The binder covered a surface of a Micrococcaceae acyl-CoA thioester hydrolase made up of an exposed β-strand and the helix beside it. Nothing here was measured in the lab: the structures and the effect of every swap are computed predictions.

Target sequence: MAKSPLTTNAPPEPAGARADPSGVRLRTQVPLRWGDMDAYGHINNVEVLRLLEEARIRAFGAPAHTGSPVGEPLAPLFNELPRHAQALVIEHRVRYLASLEYRDVPAQIDVWVTQLKGAGLTLAYEIRDGVDGTRCVIAETQLAFFDTEAHRLLRLSTQQREQAAAHQDQSPFRGA

Starting binder, an 80-residue minibinder: MSEFDKRFDEVLRDEAEVAFDFLQDDFDDDDEDFEASPSLEPTPNGVHLVMDSDKAKVEVDVEREGDDIVVNISKKLKRR

Predicted starting complex, target first:
Amino acid sequence: MAKSPLTTNAPPEPAGARADPSGVRLRTQVPLRWGDMDAYGHINNVEVLRLLEEARIRAFGAPAHTGSPVGEPLAPLFNELPRHAQALVIEHRVRYLASLEYRDVPAQIDVWVTQLKGAGLTLAYEIRDGVDGTRCVIAETQLAFFDTEAHRLLRLSTQQREQAAAHQDQSPFRGA
Amino acid sequence: MSEFDKRFDEVLRDEAEVAFDFLQDDFDDDDEDFEASPSLEPTPNGVHLVMDSDKAKVEVDVEREGDDIVVNISKKLKRR
């Protein structure tokens, strides 16, 4: 029986990326860039939306018509949309709890679903300092799925809705 | 000026830039002059910023909630 941590630098695992085994919220590691830092050593607030995008792509995948990612997402969802589909951002809500400092290690960004509709969903995020675990940002993104050929909202498939529902949890803004 | 007030002003300044970028994301930057009519209005706990153009409207609320700063930014596309 393999121990944890393994005697190697890589654990045994099935091919491709795997979901976070600890549960509903998908844990991603998102690199911070030195160039995103303001003059005072903090990640500039304008970069937070880009970090959220990086996290949701790592968690749920990239749309099929974009790039050529080599790894698999933690929970395939956006990568399984039709090629004529778009996920449009309608709204962000962001709570700045503490300044996010540049570290030469990734930030930890957890991603999950807070609301699921037929043609849309709301994602939630929690950004933590990669060194000390300080909660820096909580956020939500409201997405709508759109069929660019039919010019109308695109309903998620049953399988896609089930995948999203498996990662559904309470909004981080509740009780804050 | 308190440390919180300094943080709030920094976020507010940044959010005007974010709102302008968000307004432009869905439009071709090759073809047309893109004009927005910014407005800024105080609210009981913060500031409401609007960037309004003939193609879209972006609304931003930057508000105090306890010791935190909360930003809500949304976009509504206009019918042609």

The binder's fourth strand paired with the target's, with backbone hydrogen bonds from binder I69, V71, I73 and K75 to target Y96, V94, H92 and I90, respectively. Binder E65 and D68 formed salt bridges with target R95, while the binder's first helix lay across target N45, V46, V89 and Y96. All swaps were in the binder, and each design was compared with the baseline, the best design up to then.

The first design combined F22->L and D68->N, and this form was predicted to grip the target far less tightly. F22, in the helix, had rested against target V89. D68, on the pairing strand, had touched target R95 and L97 and formed a salt bridge with the arginine. Asparagine keeps roughly the shape of aspartate but lacks its charge. The variant could not be placed reliably on the target, and either swap could have been responsible.

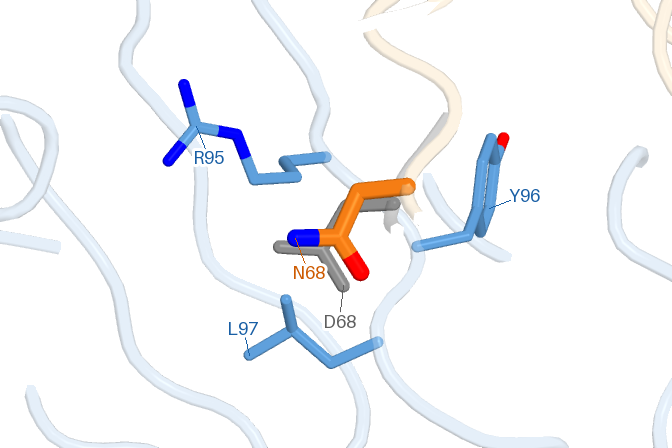
D68->N beside target R95, Y96 and L97, with the old side chain in gray, the new one in orange and target residues in blue. Here and below, any dashes link polar atoms that lie close in one sampled model; the text counts only contacts that most of the models share.

The next design carried D68->M alone, and it was predicted to bind far more weakly than the baseline, with no dependable placement. Methionine might suit target L97, but it cannot pair with the charge of R95. Both replacements for D68 had removed the carboxylate, which suggested that the salt bridge helped hold this end of the strand. The starting design remained the baseline.

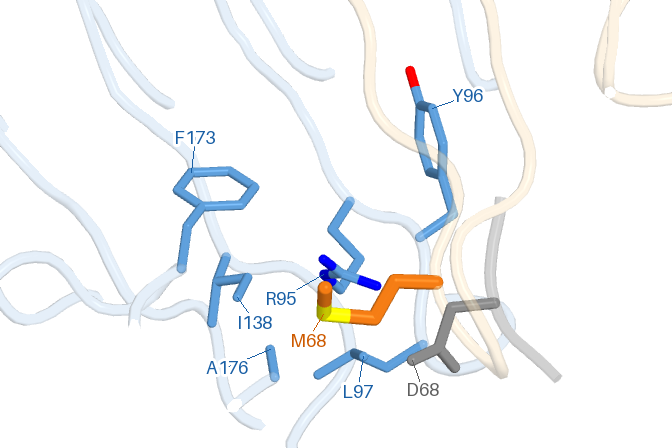
D68->M, laid onto the earlier design's pose, near target R95, Y96 and L97.

Against the target, the E15->F variant performed far better in the prediction. E15, in the helix, had made a hydrogen bond to target Y96, whereas the phenylalanine lay against both Y96 and V46. Covering these largely nonpolar side chains with a ring was probably worth more than the hydrogen bond. Elsewhere, binder E10 met target Y40, while binder V11, D14 and F22 lost their packing against Y96, N45 and V89, respectively. This design became the baseline.

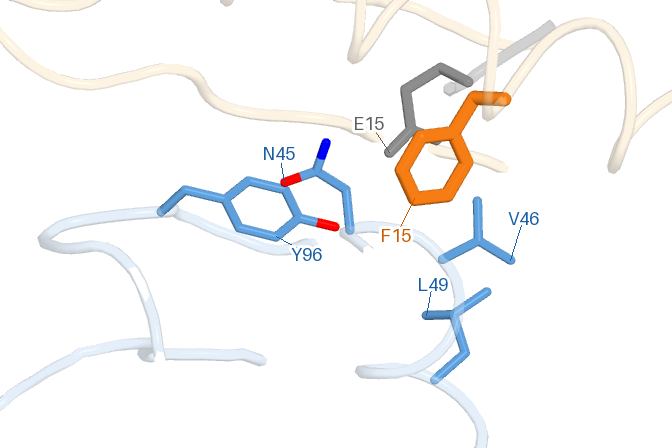
E15->F among target N45, V46, L49 and Y96.

The I73->M form was predicted to grip the target more tightly. On the pairing strand, methionine kept the backbone hydrogen bond to target H92 but gave up isoleucine's packing against it. Binder F22 regained target V89 and binder D26 reached target L88, while a salt bridge from binder E65 to target R93 disappeared. The local contacts did not explain the gain, though a flexible, unbranched side chain may have let the helix settle differently. M73 was carried forward alongside F15.

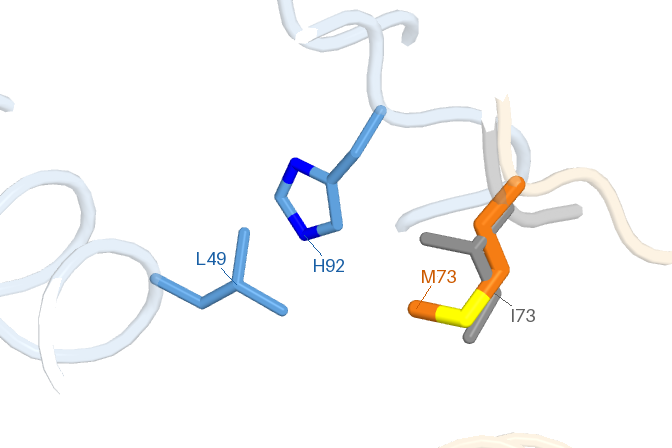
I73->M near target L49 and H92.

With I69->V, predicted binding was weaker than the baseline's. Both residues made the same backbone hydrogen bond to target Y96, and neither side chain touched the target. The losses were remote, as binder E10 left target Y40 and binder D26 left target L88. Perhaps the extra carbon of isoleucine supported the binder's own fold. I69 stayed.

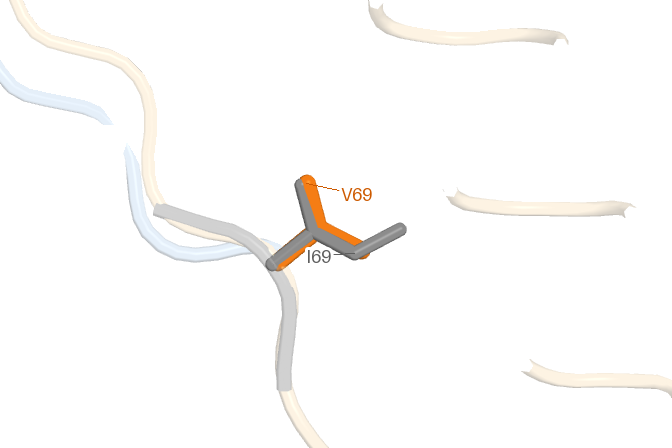
I69->V, with no target residue close enough to be drawn.

The M73->K variant performed far worse in the prediction, and its position on the target became uncertain. Methionine had contributed a backbone hydrogen bond to target H92, which lysine could in principle also make. However, lysine brings a charge to a site near target L49 where both isoleucine and methionine had been accommodated. The cost of burying that charge was a plausible cause, and M73 was retained.

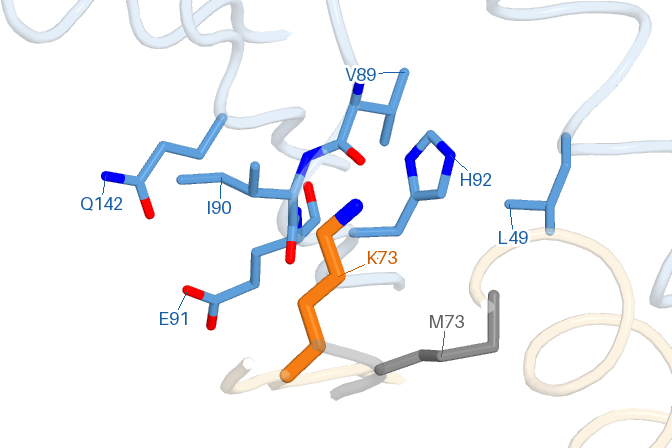
M73->K, laid onto the earlier design's pose, near target L49, V89, I90 and H92.

The V71->W form was expected to hold the target far less tightly. Tryptophan preserved valine's backbone hydrogen bond to target V94, pressed against L49, H92, V94 and Y96, and hydrogen-bonded to Y96. Binder E65 also regained target R93, and binder V11 shifted from target N45 to Y96. But binder F15 lost its hold on L49 and Y96. The bulky indole apparently competed for the patch that F15 already occupied, so a richer set of contacts at one position came at the expense of another. The swap was dropped.

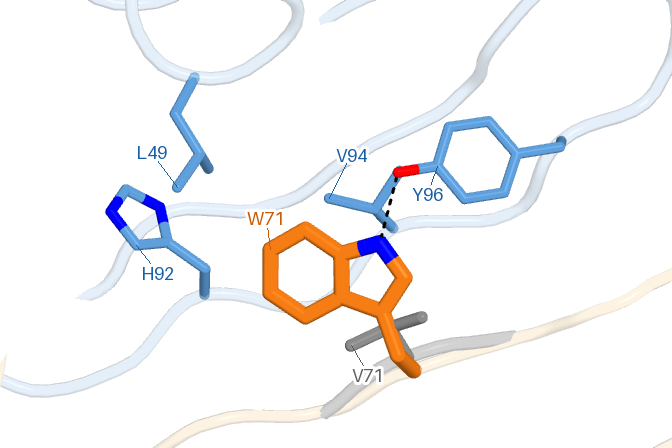
V71->W among target L49, H92, V94 and Y96.

Together, I69->Y and K75->V gave far weaker predicted binding than the baseline, and no convincing docked arrangement. These residues had tied down opposite ends of the pairing strand through backbone hydrogen bonds, I69 to target Y96 and K75 to target I90. Since those bonds need no particular side chain, the contacts did not explain the loss. Tyrosine may have crowded the binder's interior, but the swaps were not separated, and neither was kept.

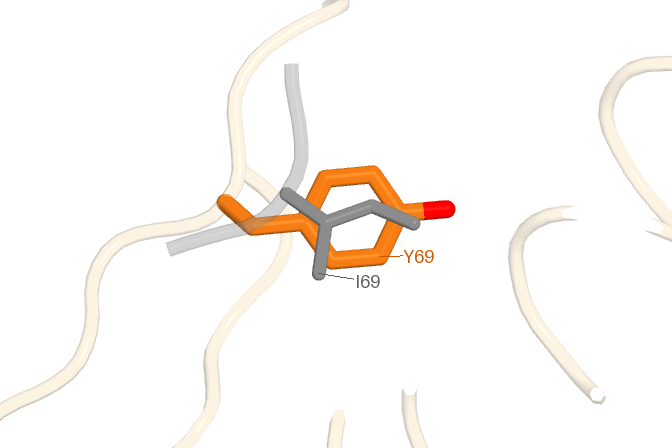
I69->Y, laid onto the earlier design's pose, with no target residue close enough to be drawn.

The design with V18->Y and N72->T performed better against the target in the prediction. In the helix, V18 had reached only target V46, while tyrosine extended to L49 as well. On the strand, N72 had hydrogen-bonded to target E91 and touched R93, whereas threonine simply leaned on E91. Binder F15 gained contact with target N45, and binder D14 lost V46. Wider hydrophobic coverage and threonine's preference for strands were both plausible contributions, although neither was isolated. Both swaps entered the baseline.

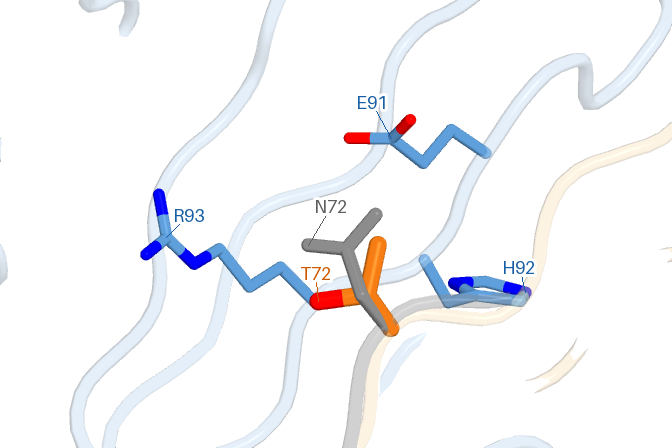
N72->T beside target E91, H92 and R93.

The E65->D form was predicted to grip the target about as tightly as the baseline. From the binder's third strand, glutamate had both lain against target R95 and formed a salt bridge with it. The shorter aspartate kept only the salt bridge, which suggested that the extra packing mattered little. E65 remained.

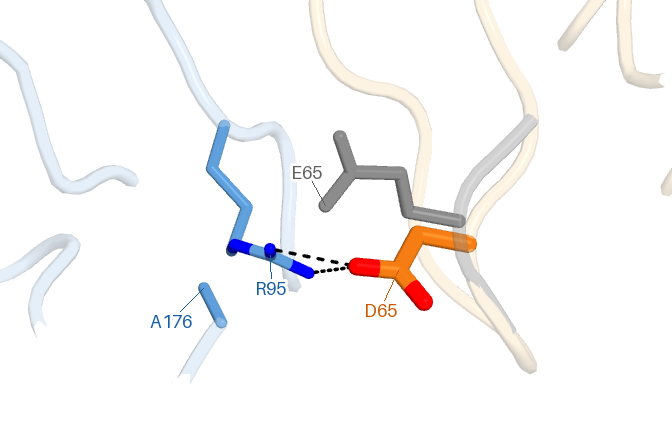
E65->D near target R95 and A176.

Pairing V11->I with Y18->F also left predicted binding about where it was. In the helix, isoleucine kept valine's contact with target N45 and added Y96, while binder R7 picked up target S99. Phenylalanine covered target V46 and L49 just as tyrosine had. The hydroxyl at position 18 therefore seemed dispensable, unless the two swaps offset each other. The baseline was unchanged.

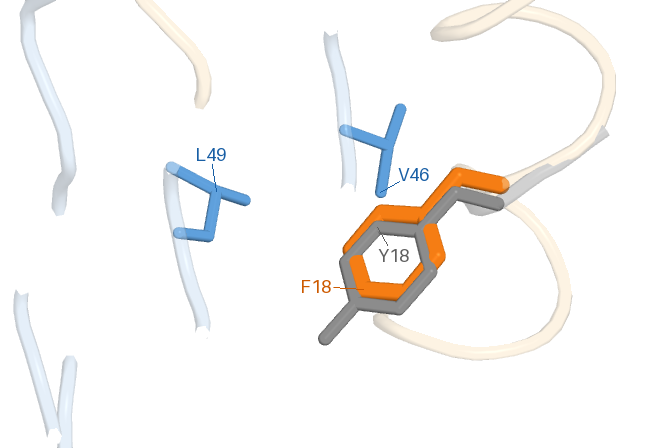
Y18->F beside target V46 and L49.

The F22->Y variant performed worse than the baseline in the prediction. Phenylalanine had sat against target V89, but tyrosine only grazed it. Farther along the helix, binder E10 lost target Y40 and binder F15 lost target L49. A polar hydroxyl may have fitted poorly at this nonpolar spot and nudged the helix out of place, so F22 was kept.

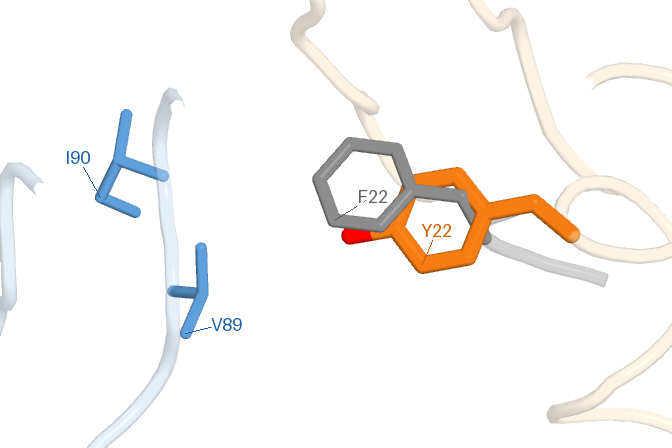
F22->Y near target V89 and I90.

The F15->R form was predicted to grip the target far less tightly, and it found no well-defined place to sit. Phenylalanine had by now been nestled among target N45, V46, L49 and Y96. Arginine presumably served this mostly hydrophobic patch poorly, because its charged tip needs water or polar partners. The swap was discarded.

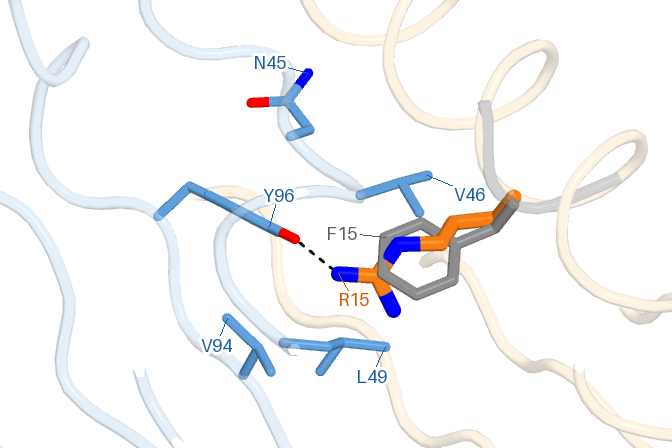
F15->R among target N45, V46, L49, V94 and Y96.

F15->E, which restored the starting residue, was predicted to bind far more weakly than the baseline. Glutamate recovered its hydrogen bond to target Y96 but made none of the ring's packing contacts. Binder D14 regained target V46, and binder V11 lost N45. With either charge faring badly here, and the other adopted swaps unable to compensate, nonpolar coverage looked like the main requirement. F15 stayed.

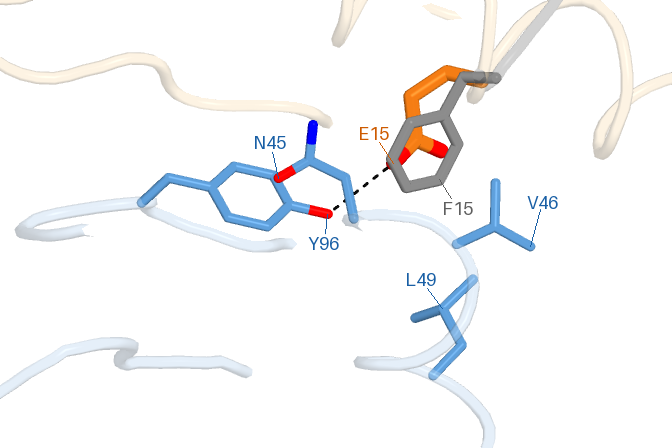
F15->E among target N45, V46, L49 and Y96.

A design with E10->R and H48->R performed on par with the baseline in the prediction. E10, in the helix, had touched target Y40 while sitting close to the like charge of target D38. Arginine kept the Y40 contact and removed that apparent repulsion, but formed no salt bridge. Position 48, on the binder's second strand, had no consistent target contact with either residue. The charges near D38 may have been too exposed to water to matter much. Neither swap was adopted.

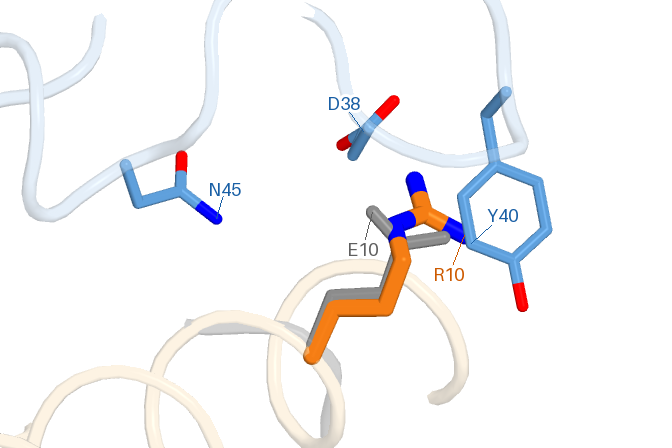
E10->R near target D38, Y40 and N45.

The F15->Y form was predicted to hold the target about as tightly as the baseline. Tyrosine reproduced the phenylalanine's contacts with target N45, V46, L49 and Y96 and added a hydrogen bond to Y96. The ring probably did the work, with the new bond merely repaying the cost of taking a hydroxyl out of water. F15 was retained.

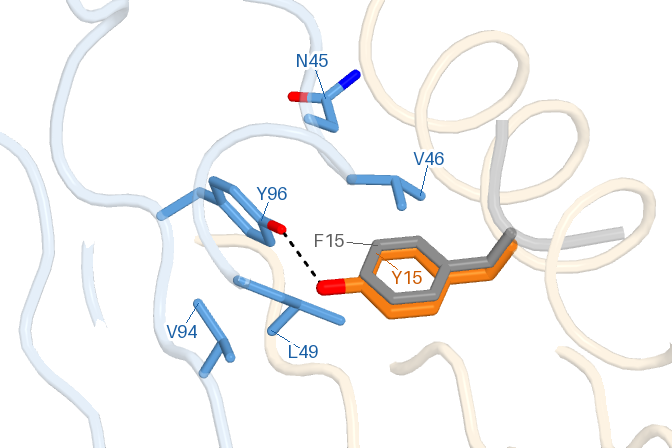
F15->Y among target N45, V46, L49, V94 and Y96.

The best design overall carried E15->F, V18->Y, N72->T and I73->M. It had a confidently modelled interface and was predicted to bind far better than the start.

Final binder: MSEFDKRFDEVLRDFAEYAFDFLQDDFDDDDEDFEASPSLEPTPNGVHLVMDSDKAKVEVDVEREGDDIVVTMSKKLKRR

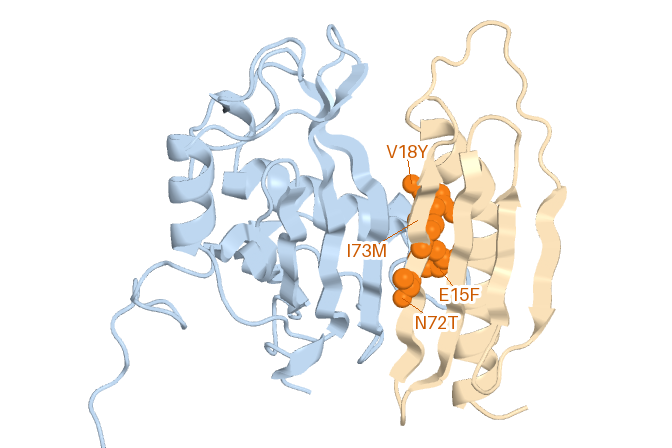
The whole final complex, with the target in pale blue, the binder in pale orange and the side chains that differ from the start as orange spheres.

Taken together, the predictions favored a binder that paired a strand with target I90 through Y96 and laid aromatic rings over the adjacent hydrophobic patch. The clearest preference was for phenylalanine or tyrosine at binder position 15, against target V46, L49 and Y96. Either ring also suited position 18, though its benefit was seen only together with T72, and phenylalanine was preferred to tyrosine at 22, by target V89. Along the strand, the predictions favored isoleucine at 69, a compact valine at 71 and methionine at 73. Target R95 was best met by acidic side chains, with aspartate at binder 68 and either aspartate or glutamate at 65. The changes to avoid were a charge at 15, lysine at 73, loss of the acid at 68, a shorter side chain at 69, and bulk at 71 that crowded the ring at 15.